Side-chain swaps in an antibody against an Altiarchaeales phosphoribosyltransferase domain protein

The target was a phosphoribosyltransferase domain-containing protein from unclassified Candidatus Altiarchaeales.

Target sequence: MRKKITAKLKSWTGIREACDKIGGKIINSGYKPDIIIAVARGGLVPAMNLSDILGIKDLVSIQVEHWGKTAEKDAKAKLKYNIDIFLPGRKVLIADDISDTGESFEVACEFIKNLNPGEIKTAAIHYVKTSRFKPDFYAETVDRTDEFIWIVYPWNIIEDTINLIEKLNISYSDTNKIKRELKENYGFIVDEKTLEKITAEMRRRC

Starting antibody Fv, numbered sequentially along each chain: VH: QVQLQQPGAEVVKPGASVRLSCKASGYTFAKRLMNWVKQRPGQGLEWIGNIHPKYSYVNHNEKFKSKATLTADTSSSTAYMQLSSLTSDDSAVYYCARTEPLLLALDYWGQGTTLTVSS VL: DVQMTQSPASLSVSVGETVTITCRASENVRISLAWYQQKQGKSPQLLVYAVDSLAAGVPSRFSGSGSGTQYSLKINSLQSEDFGSYYCQHADGGKFTFGSGTKLEIK

Predicted starting complex, target first:
Amino acid sequence: MRKKITAKLKSWTGIREACDKIGGKIINSGYKPDIIIAVARGGLVPAMNLSDILGIKDLVSIQVEHWGKTAEKDAKAKLKYNIDIFLPGRKVLIADDISDTGESFEVACEFIKNLNPGEIKTAAIHYVKTSRFKPDFYAETVDRTDEFIWIVYPWNIIEDTINLIEKLNISYSDTNKIKRELKENYGFIVDEKTLEKITAEMRRRC
Amino acid sequence: QVQLQQPGAEVVKPGASVRLSCKASGYTFAKRLMNWVKQRPGQGLEWIGNIHPKYSYVNHNEKFKSKATLTADTSSSTAYMQLSSLTSDDSAVYYCARTEPLLLALDYWGQGTTLTVSS
Amino acid sequence: DVQMTQSPASLSVSVGETVTITCRASENVRISLAWYQQKQGKSPQLLVYAVDSLAAGVPSRFSGSGSGTQYSLKINSLQSEDFGSYYCQHADGGKFTFGSGTKLEIK
Repeated sequence: MRKKITAKLKSWTGIREACDKIGGKIINSGYKPDIIIAVARGGLVPAMNLSDILGIKDLVSIQVEHWGKTAEKDAKAKLKYNIDIFLPGRKVLIADDISDTGESFEVACEFIKNLNPGEIKTAAIHYVKTSRFKPDFYAETVDRTDEFIWIVYPWNIIEDTINLIEKLNISYSDTNKIKRELKENYGFIVDEKTLEKITAEMRRRC
Repeated sequence: QVQLQQPGAEVVKPGASVRLSCKASGYTFAKRLMNWVKQRPGQGLEWIGNIHPKYSYVNHNEKFKSKATLTADTSSSTAYMQLSSLTSDDSAVYYCARTEPLLLALDYWGQGTTLTVSS
Repeated sequence: DVQMTQSPASLSVSVGETVTITCRASENVRISLAWYQQKQGKSPQLLVYAVDSLAAGVPSRFSGSGSGTQYSLKINSLQSEDFGSYYCQHADGGKFTFGSGTKLEIK
């Protein structure tokens, strides 16, 4: 029997508040980054918010590609593209949305370390307690000891809701039934207008 | 085609200096680290250092920091290594090799220059 | 700096045999582990990168594996063109370190 899934929808307002908390921790630590490196895609949002909060205009992104097509014990991640940037002596802040397994941070840190930065620190909105990579700065921990907590970020709401609906294995034709089943099975509350957009997208993909 | 061209041989006297060259073609020279590797007869590979041609920063194996000076000329797509105060211990084959940053490995190698330090 | 020790230093084998060459790192290596083949009188050539990924054109009889501080290159059904020297390599902080090397000779 798989663990119960509980899906938690995050609001844009809540995301900004989490980023304010991370920014405060960075300021209080005395760390003054020169450049922010976002791990695309999810890291773009906290990186942009921290750019504003910390007054750091130098922001670039890298993309980590996951090879998750096979059911293997060790999922691999690799950097997808080179970047042409001068990092020697610079103070780097690497940002992602969540440290889930920790692999994206490990790969990003290894790549950036080989560009000779002066210092690297890391930030994420969420730190899953079982992750093998603990960010230097984070807003909130996620404990999956008793249930699988699925964080649904606003930038992933369409894809994550589609995936949750597909796990229910029910007809897409009755939005009210889908809304009820999401709540009952996952504790996931989504308004009807948003759900109608998502089910329309599911039909368009067919 | 990526190519790294090196002179085949150099003969020099003890105590002198020599400048070895590595001419690159088939890729954007300025954007890749260029490495130098030493191999004495019958011996293994020793990494000497590398240079980023665009930004001109250098990484050294500490063993070679005072022996080898790395430079690059982006206008000619050529990397250089100057070896100073030559002794017989400097007699070796010297390779240049390009870093592929996505692989963190040396994906293309020159043919090597055989340096002979002889009195 | 990370030290890379290979074993064996040399090995005499026959065509058709299966060979395993080991590389031990003085510290944990995560993904930056590569293998090179050097035939007599030739430049080294990249064989494996990222622990277990084959470089372009490398036959499938070669395979890399390992984690932590222990890494291996395996050659199944050795061919006559496989004789030569083999080196592991790690990259850290923009610096490269080669292993001590393994010479593969005809028995």

All structures and binding effects here were predicted by a model, and experiments might show otherwise.

Mutant 1. The swap A91I was made in light-chain CDR-L3, where alanine only grazed N114 on a target helix. Relative to the starting design, the first reference, the predicted interaction became stronger. Isoleucine packed against N114, probably filling space that alanine had left empty. Heavy-chain Y57 also reached target N116 and heavy-chain E100 hydrogen-bonded to target N82, while light-chain S32 lost its backbone hydrogen bond to target E110. This mutant became the reference.

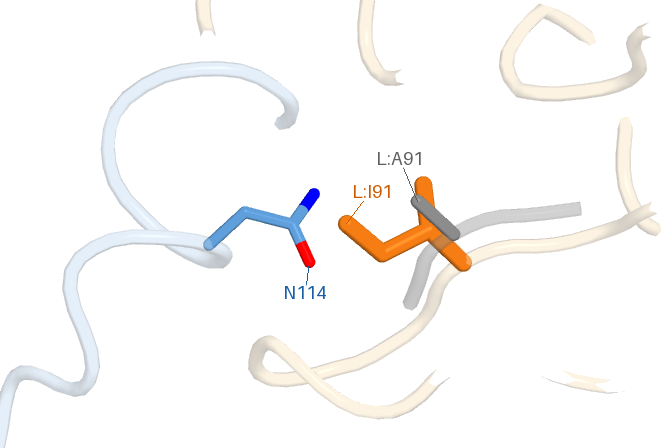
Light-chain A91I beside target N114, with the old side chain gray, the new one orange and the target blue. Throughout, dashed lines are the polar contacts of just the one model drawn; a bond that most other predictions lack is treated as absent in the text.

Mutant 2. Light-chain Y49D replaced a framework tyrosine that brushed target K78. The modelled interaction suffered, and the swap was dropped. Aspartate made no steady target contact, despite the nearby lysine. Heavy-chain L103 gained packing on the target helix, but heavy-chain E100 and L102 let go of target N82, and heavy-chain Y57 of target N116. The ring may have supported the surrounding loops.

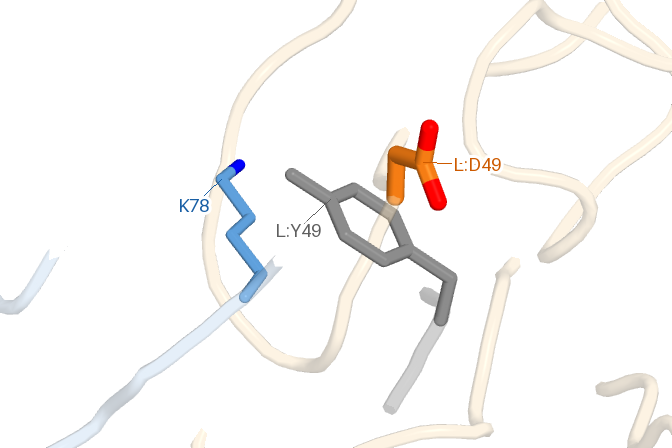
Light-chain Y49D with target K78.

Mutant 3. Heavy-chain L104V shortened a CDR-H3 leucine that rested on target E110 and N114. Predicted affinity turned out much lower, so leucine stayed. The complex could not be modelled with confidence, leaving the cause uncertain, though valine may have been too short to reach the helix.

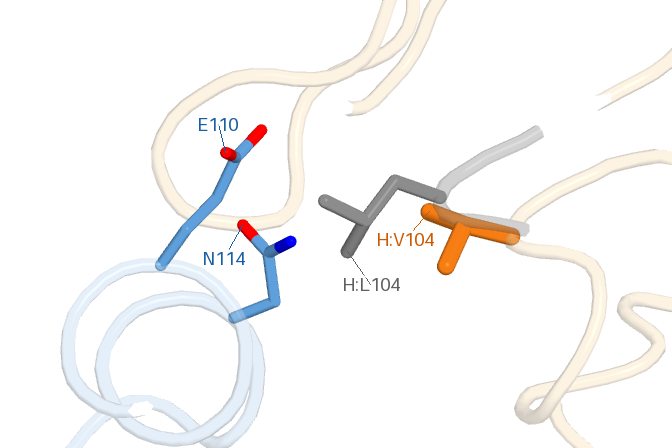
Heavy-chain L104V with target E110 and N114.

Mutant 4. Heavy-chain L102I altered the CDR-H3 leucine lying along target L79, K80, Y81 and N82, where a strand runs into a loop. It did essentially nothing to computed binding, and the reference was kept. Isoleucine touched only L79 and N82, which suggested that covering the ends of this stretch could suffice.

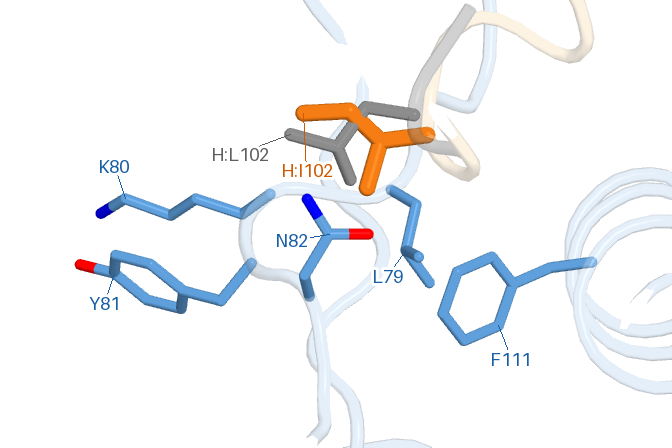
Heavy-chain L102I with target L79 to N82 and F111.

Mutant 5. Light-chain I31F was built from the reference, whose CDR-L1 isoleucine packed against target V107 and E110. It was predicted to be by far the weaker binder and was discarded. No reliable binding arrangement emerged; a rigid ring may have been too bulky to sit against this helix.

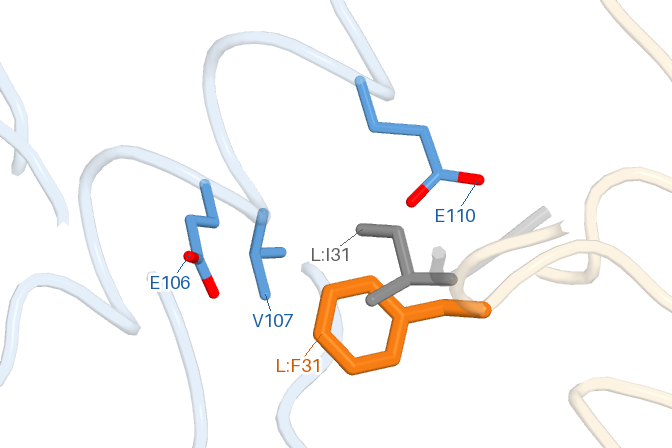
Light-chain I31F with target E106, V107 and E110.

Mutant 6. Light-chain I91Q put a polar amide in place of the isoleucine against target N114. The reference was expected to remain the better binder, and was retained. Glutamine hydrogen-bonded to target E110 and N114, but light-chain G93 lost its backbone bonds to target N114 and N116, and heavy-chain E100 its bond to target N82. Light-chain D92 also came near the like-charged target E110. The new bonds apparently did not repay these costs.

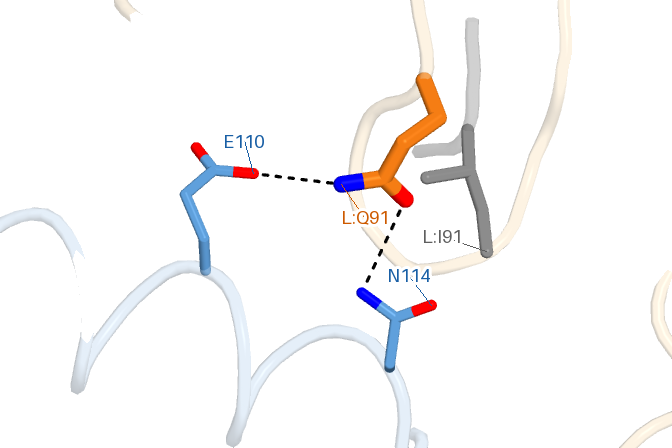
Light-chain I91Q with target E110 and N114.

Mutant 7. Light-chain I91E gave a negative charge to the same position, where isoleucine packed on target N114. Relative to the reference, it made the predicted interaction far weaker, and it was set aside. The model could not place the antibody confidently. Repulsion from target E110 was a plausible cause, consistent with neutral glutamine costing less.

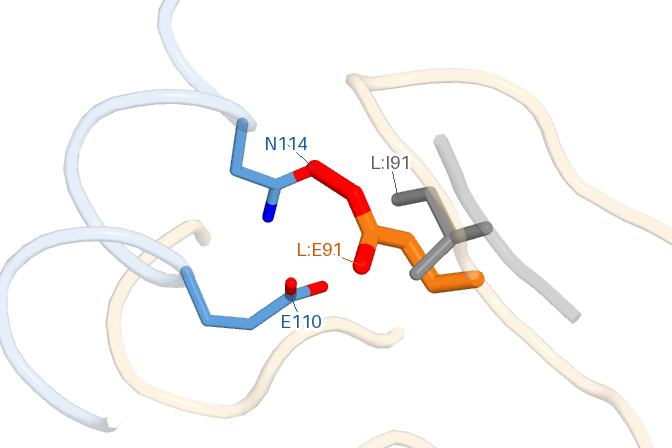
Light-chain I91E with target E110 and N114.

Mutant 8. Heavy-chain L102R introduced a long, positive side chain where leucine covered target L79 to N82. The computed interaction was essentially unaffected, and leucine stayed. Arginine covered the same stretch and added a backbone hydrogen bond to N82. Its hydrocarbon stem probably stood in for leucine.

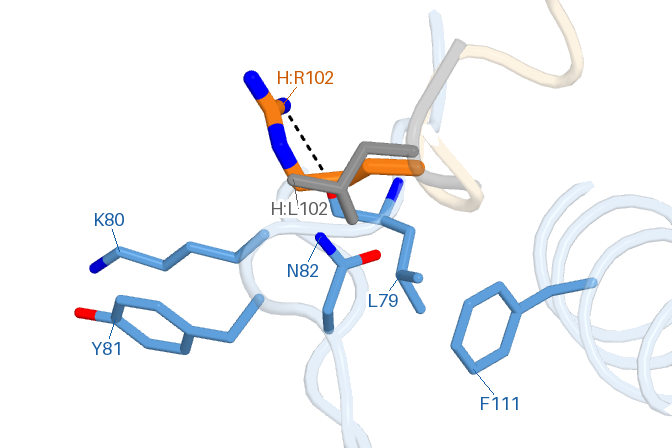
Heavy-chain L102R with target L79 to N82 and F111.

Mutant 9. Heavy-chain K31Y replaced a CDR-H1 lysine that packed against D84 in a target loop. Modelled affinity came out much lower, and the swap was rejected. Tyrosine still touched D84, while heavy-chain Y55 slipped off target I85. Such small contact changes hardly explained the drop, although removing a positive charge near the aspartate may have contributed.

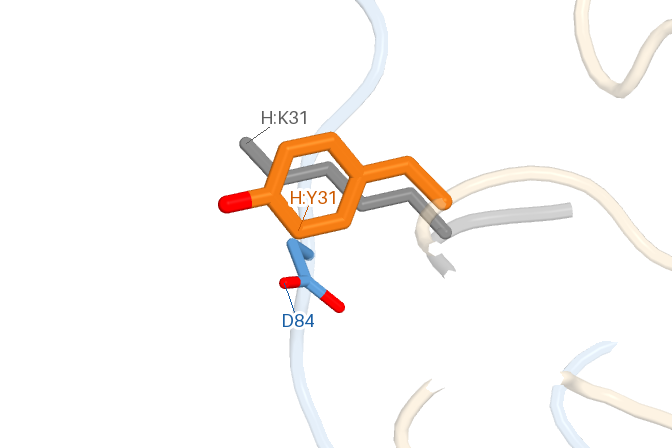
Heavy-chain K31Y with target D84.

Mutant 10. Heavy-chain P101Y exchanged a CDR-H3 proline that touched target N82 and F111. The swap improved predicted binding and was carried forward. Tyrosine packed among target L79, I83, F111 and L115 and hydrogen-bonded to the backbone of F111. Heavy-chain L104 and light-chain I31 also reached F111, while heavy-chain Y57 left target N116. The ring seemed to fill a hydrophobic pocket between the strand and helix, with its hydroxyl suited to a polar anchor point.

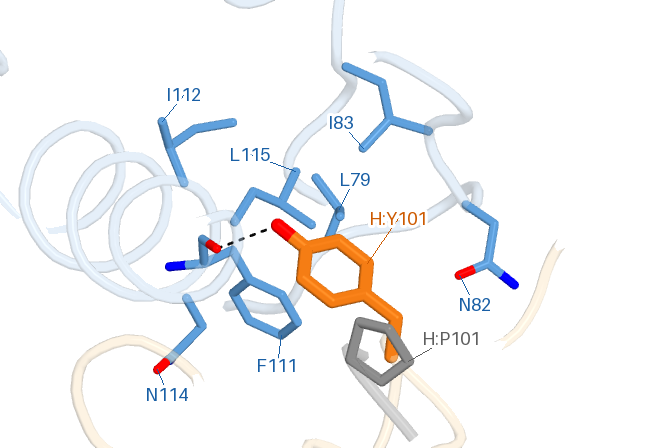
Heavy-chain P101Y with target residues including L79, I83, F111 and L115.

Mutant 11. Heavy-chain Y101K was built from the new reference, putting lysine in place of the tyrosine among target L79, I83, F111 and L115. It was computed to be the much weaker binder and was abandoned. Lysine made only a backbone hydrogen bond to target N82, probably because its charge was unsuited to the oily pocket. Neighboring contacts shifted too: heavy-chain L103 moved onto target F111 and L115, and light-chain D52 paired with target K78, but heavy-chain E100 lost its bond to N82.

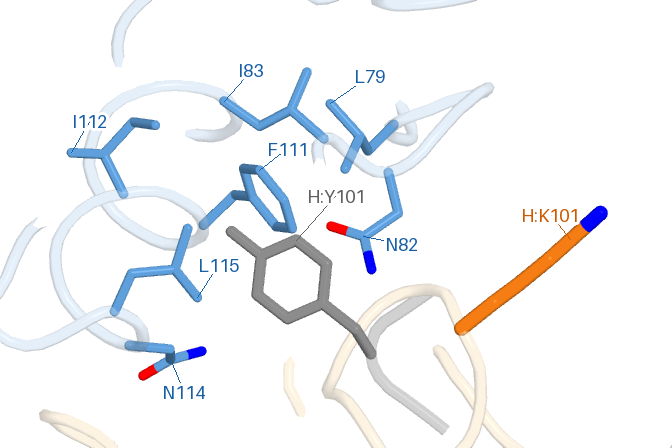
Heavy-chain Y101K with target residues including L79, N82, I83, F111 and L115.

Mutant 12. Light-chain A50L enlarged a CDR-L2 alanine that had no steady contact with the target. The mutant was predicted to outperform the reference, and took its place. Leucine reached target K78, likely lying against the lysine's hydrocarbon stem. This apparently outweighed the loss of light-chain I31 packing on target F111 and of a hydrogen bond from light-chain S32 to target E110.

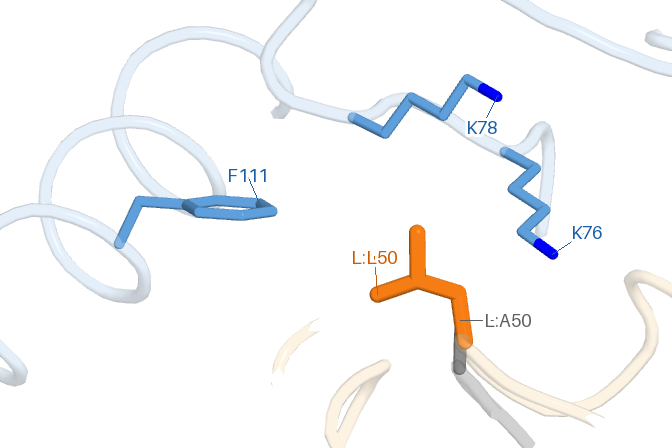
Light-chain A50L with target K76, K78 and F111.

Mutant 13. Heavy-chain L102S placed a small polar residue where leucine spanned target L79 to N82. It made the modelled interaction weaker than that of the reference, and was not kept. Serine lost the packing, although its backbone bonded to N82 and heavy-chain Y101 gained a bond to the backbone of target I112. Since isoleucine and arginine were tolerated, the position seemed to need enough bulk to cover the surface.

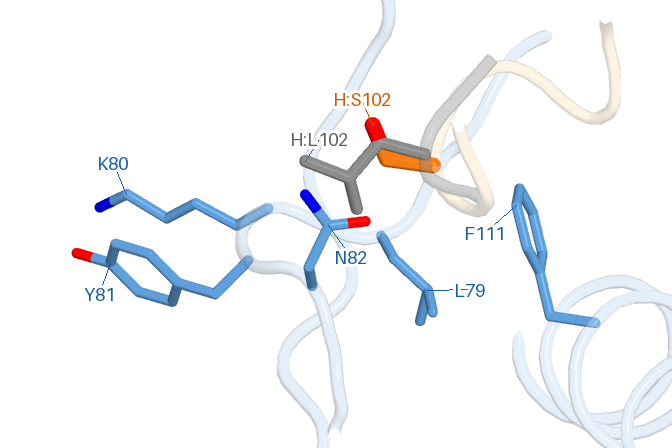
Heavy-chain L102S with target L79 to N82 and F111.

Mutant 14. Heavy-chain Y57G removed the CDR-H2 ring that lay against target F86 and P88. The predicted interaction suffered, so tyrosine remained. Glycine made no lasting contact, presumably leaving this nonpolar part of the target loop uncovered.

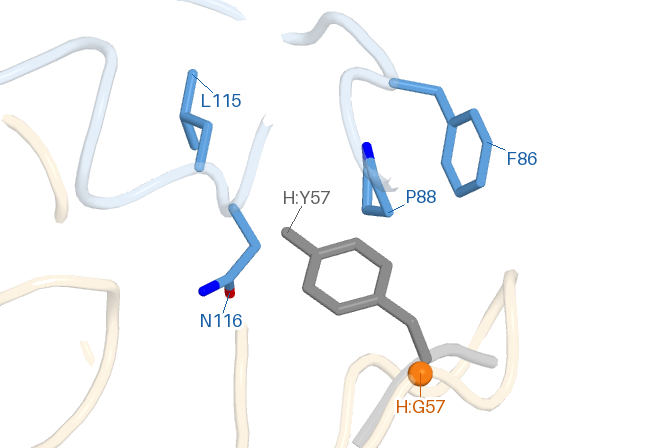
Heavy-chain Y57G with target F86, P88, L115 and N116.

Mutant 15. Heavy-chain Y101G took away the side chain nestled among target L79, I83, F111 and L115. Computed affinity turned out lower, and the reference stood. Glycine merely skimmed target N82 and F111, and a new backbone bond from heavy-chain L102 to N82 did not compensate. The loss was smaller than with lysine, suggesting that an empty pocket was less costly than a charge beside it.

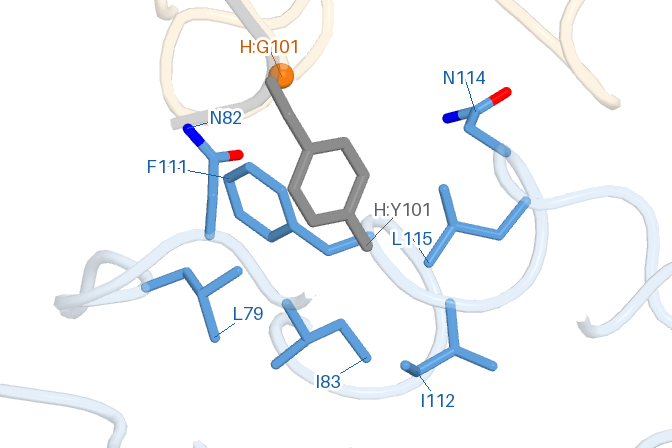
Heavy-chain Y101G with target residues including L79, N82, I83, F111 and L115.

Mutant 16. Light-chain I31L changed the branching of an isoleucine that by now packed only on target E110. Predicted binding hardly moved, and isoleucine was retained. Leucine touched target E110 and F111, and light-chain S32 regained a hydrogen bond to E110. Unlike phenylalanine, a similarly sized aliphatic residue seemed to fit, but the extra contacts brought no clear benefit.

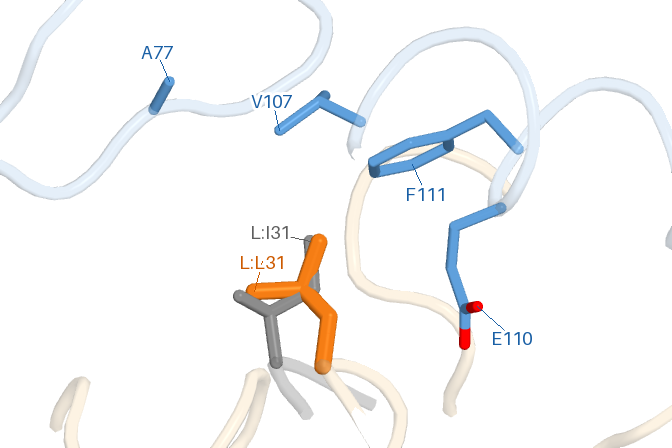
Light-chain I31L with target A77, V107, E110 and F111.

Mutant 17. Light-chain R30K was built from the reference, whose CDR-L1 arginine formed a salt bridge with target E106. It was predicted to bind neither more strongly nor more weakly, and was not adopted. Lysine packed against target E110 and formed its salt bridge there instead, so either glutamate appeared to serve as a partner.

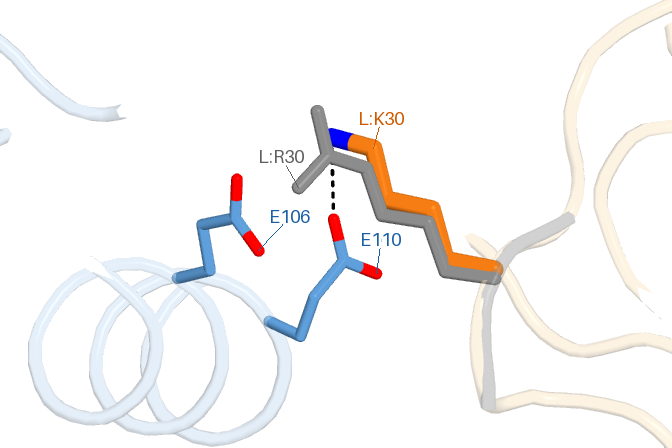
Light-chain R30K with target E106 and E110.

The best design was mutant 12, which combined light-chain A91I/A50L with heavy-chain P101Y. It was predicted to bind far better than the starting design, and its interface was modelled with confidence.

Final sequence: VH: QVQLQQPGAEVVKPGASVRLSCKASGYTFAKRLMNWVKQRPGQGLEWIGNIHPKYSYVNHNEKFKSKATLTADTSSSTAYMQLSSLTSDDSAVYYCARTEYLLLALDYWGQGTTLTVSS VL: DVQMTQSPASLSVSVGETVTITCRASENVRISLAWYQQKQGKSPQLLVYLVDSLAAGVPSRFSGSGSGTQYSLKINSLQSEDFGSYYCQHIDGGKFTFGSGTKLEIK

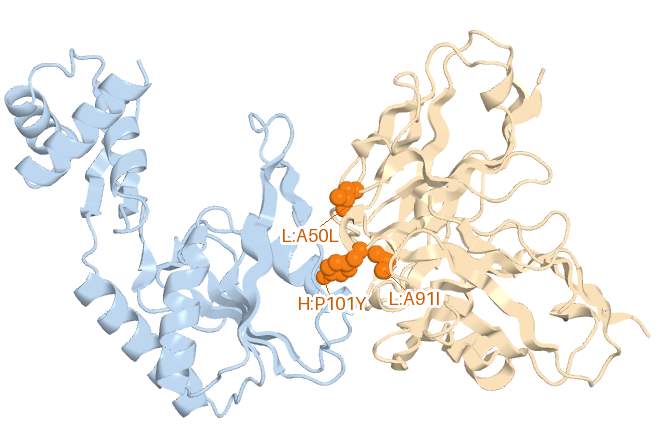
The whole final complex, with the target pale blue, the antibody pale orange and the side chains that differ from the start shown as orange spheres.

Against this target, the predictions favored well-fitted nonpolar packing over added hydrogen bonds alone. At the center, they favored tyrosine at heavy-chain 101 in the pocket of target L79, I83, F111 and L115, flanked by a sizeable side chain at heavy-chain 102 and leucine at heavy-chain 104. Around it, they preferred tyrosine at heavy-chain 57 on target F86 and P88, isoleucine at light-chain 91 on target N114, leucine at light-chain 50 on target K78, and isoleucine or leucine at light-chain 31.

Among charged residues, the predictions supported lysine at heavy-chain 31 and either arginine or lysine at light-chain 30. Salt bridges from heavy-chain K54, light-chain D52 and light-chain D92 to target D84, K76 and K113, respectively, persisted but were never tested by a swap. The predictions disfavored shrinking the main packing residues, a charge at heavy-chain 101, polar or acidic residues at light-chain 91, aspartate in place of light-chain Y49, and an aromatic ring at position 31 of either chain.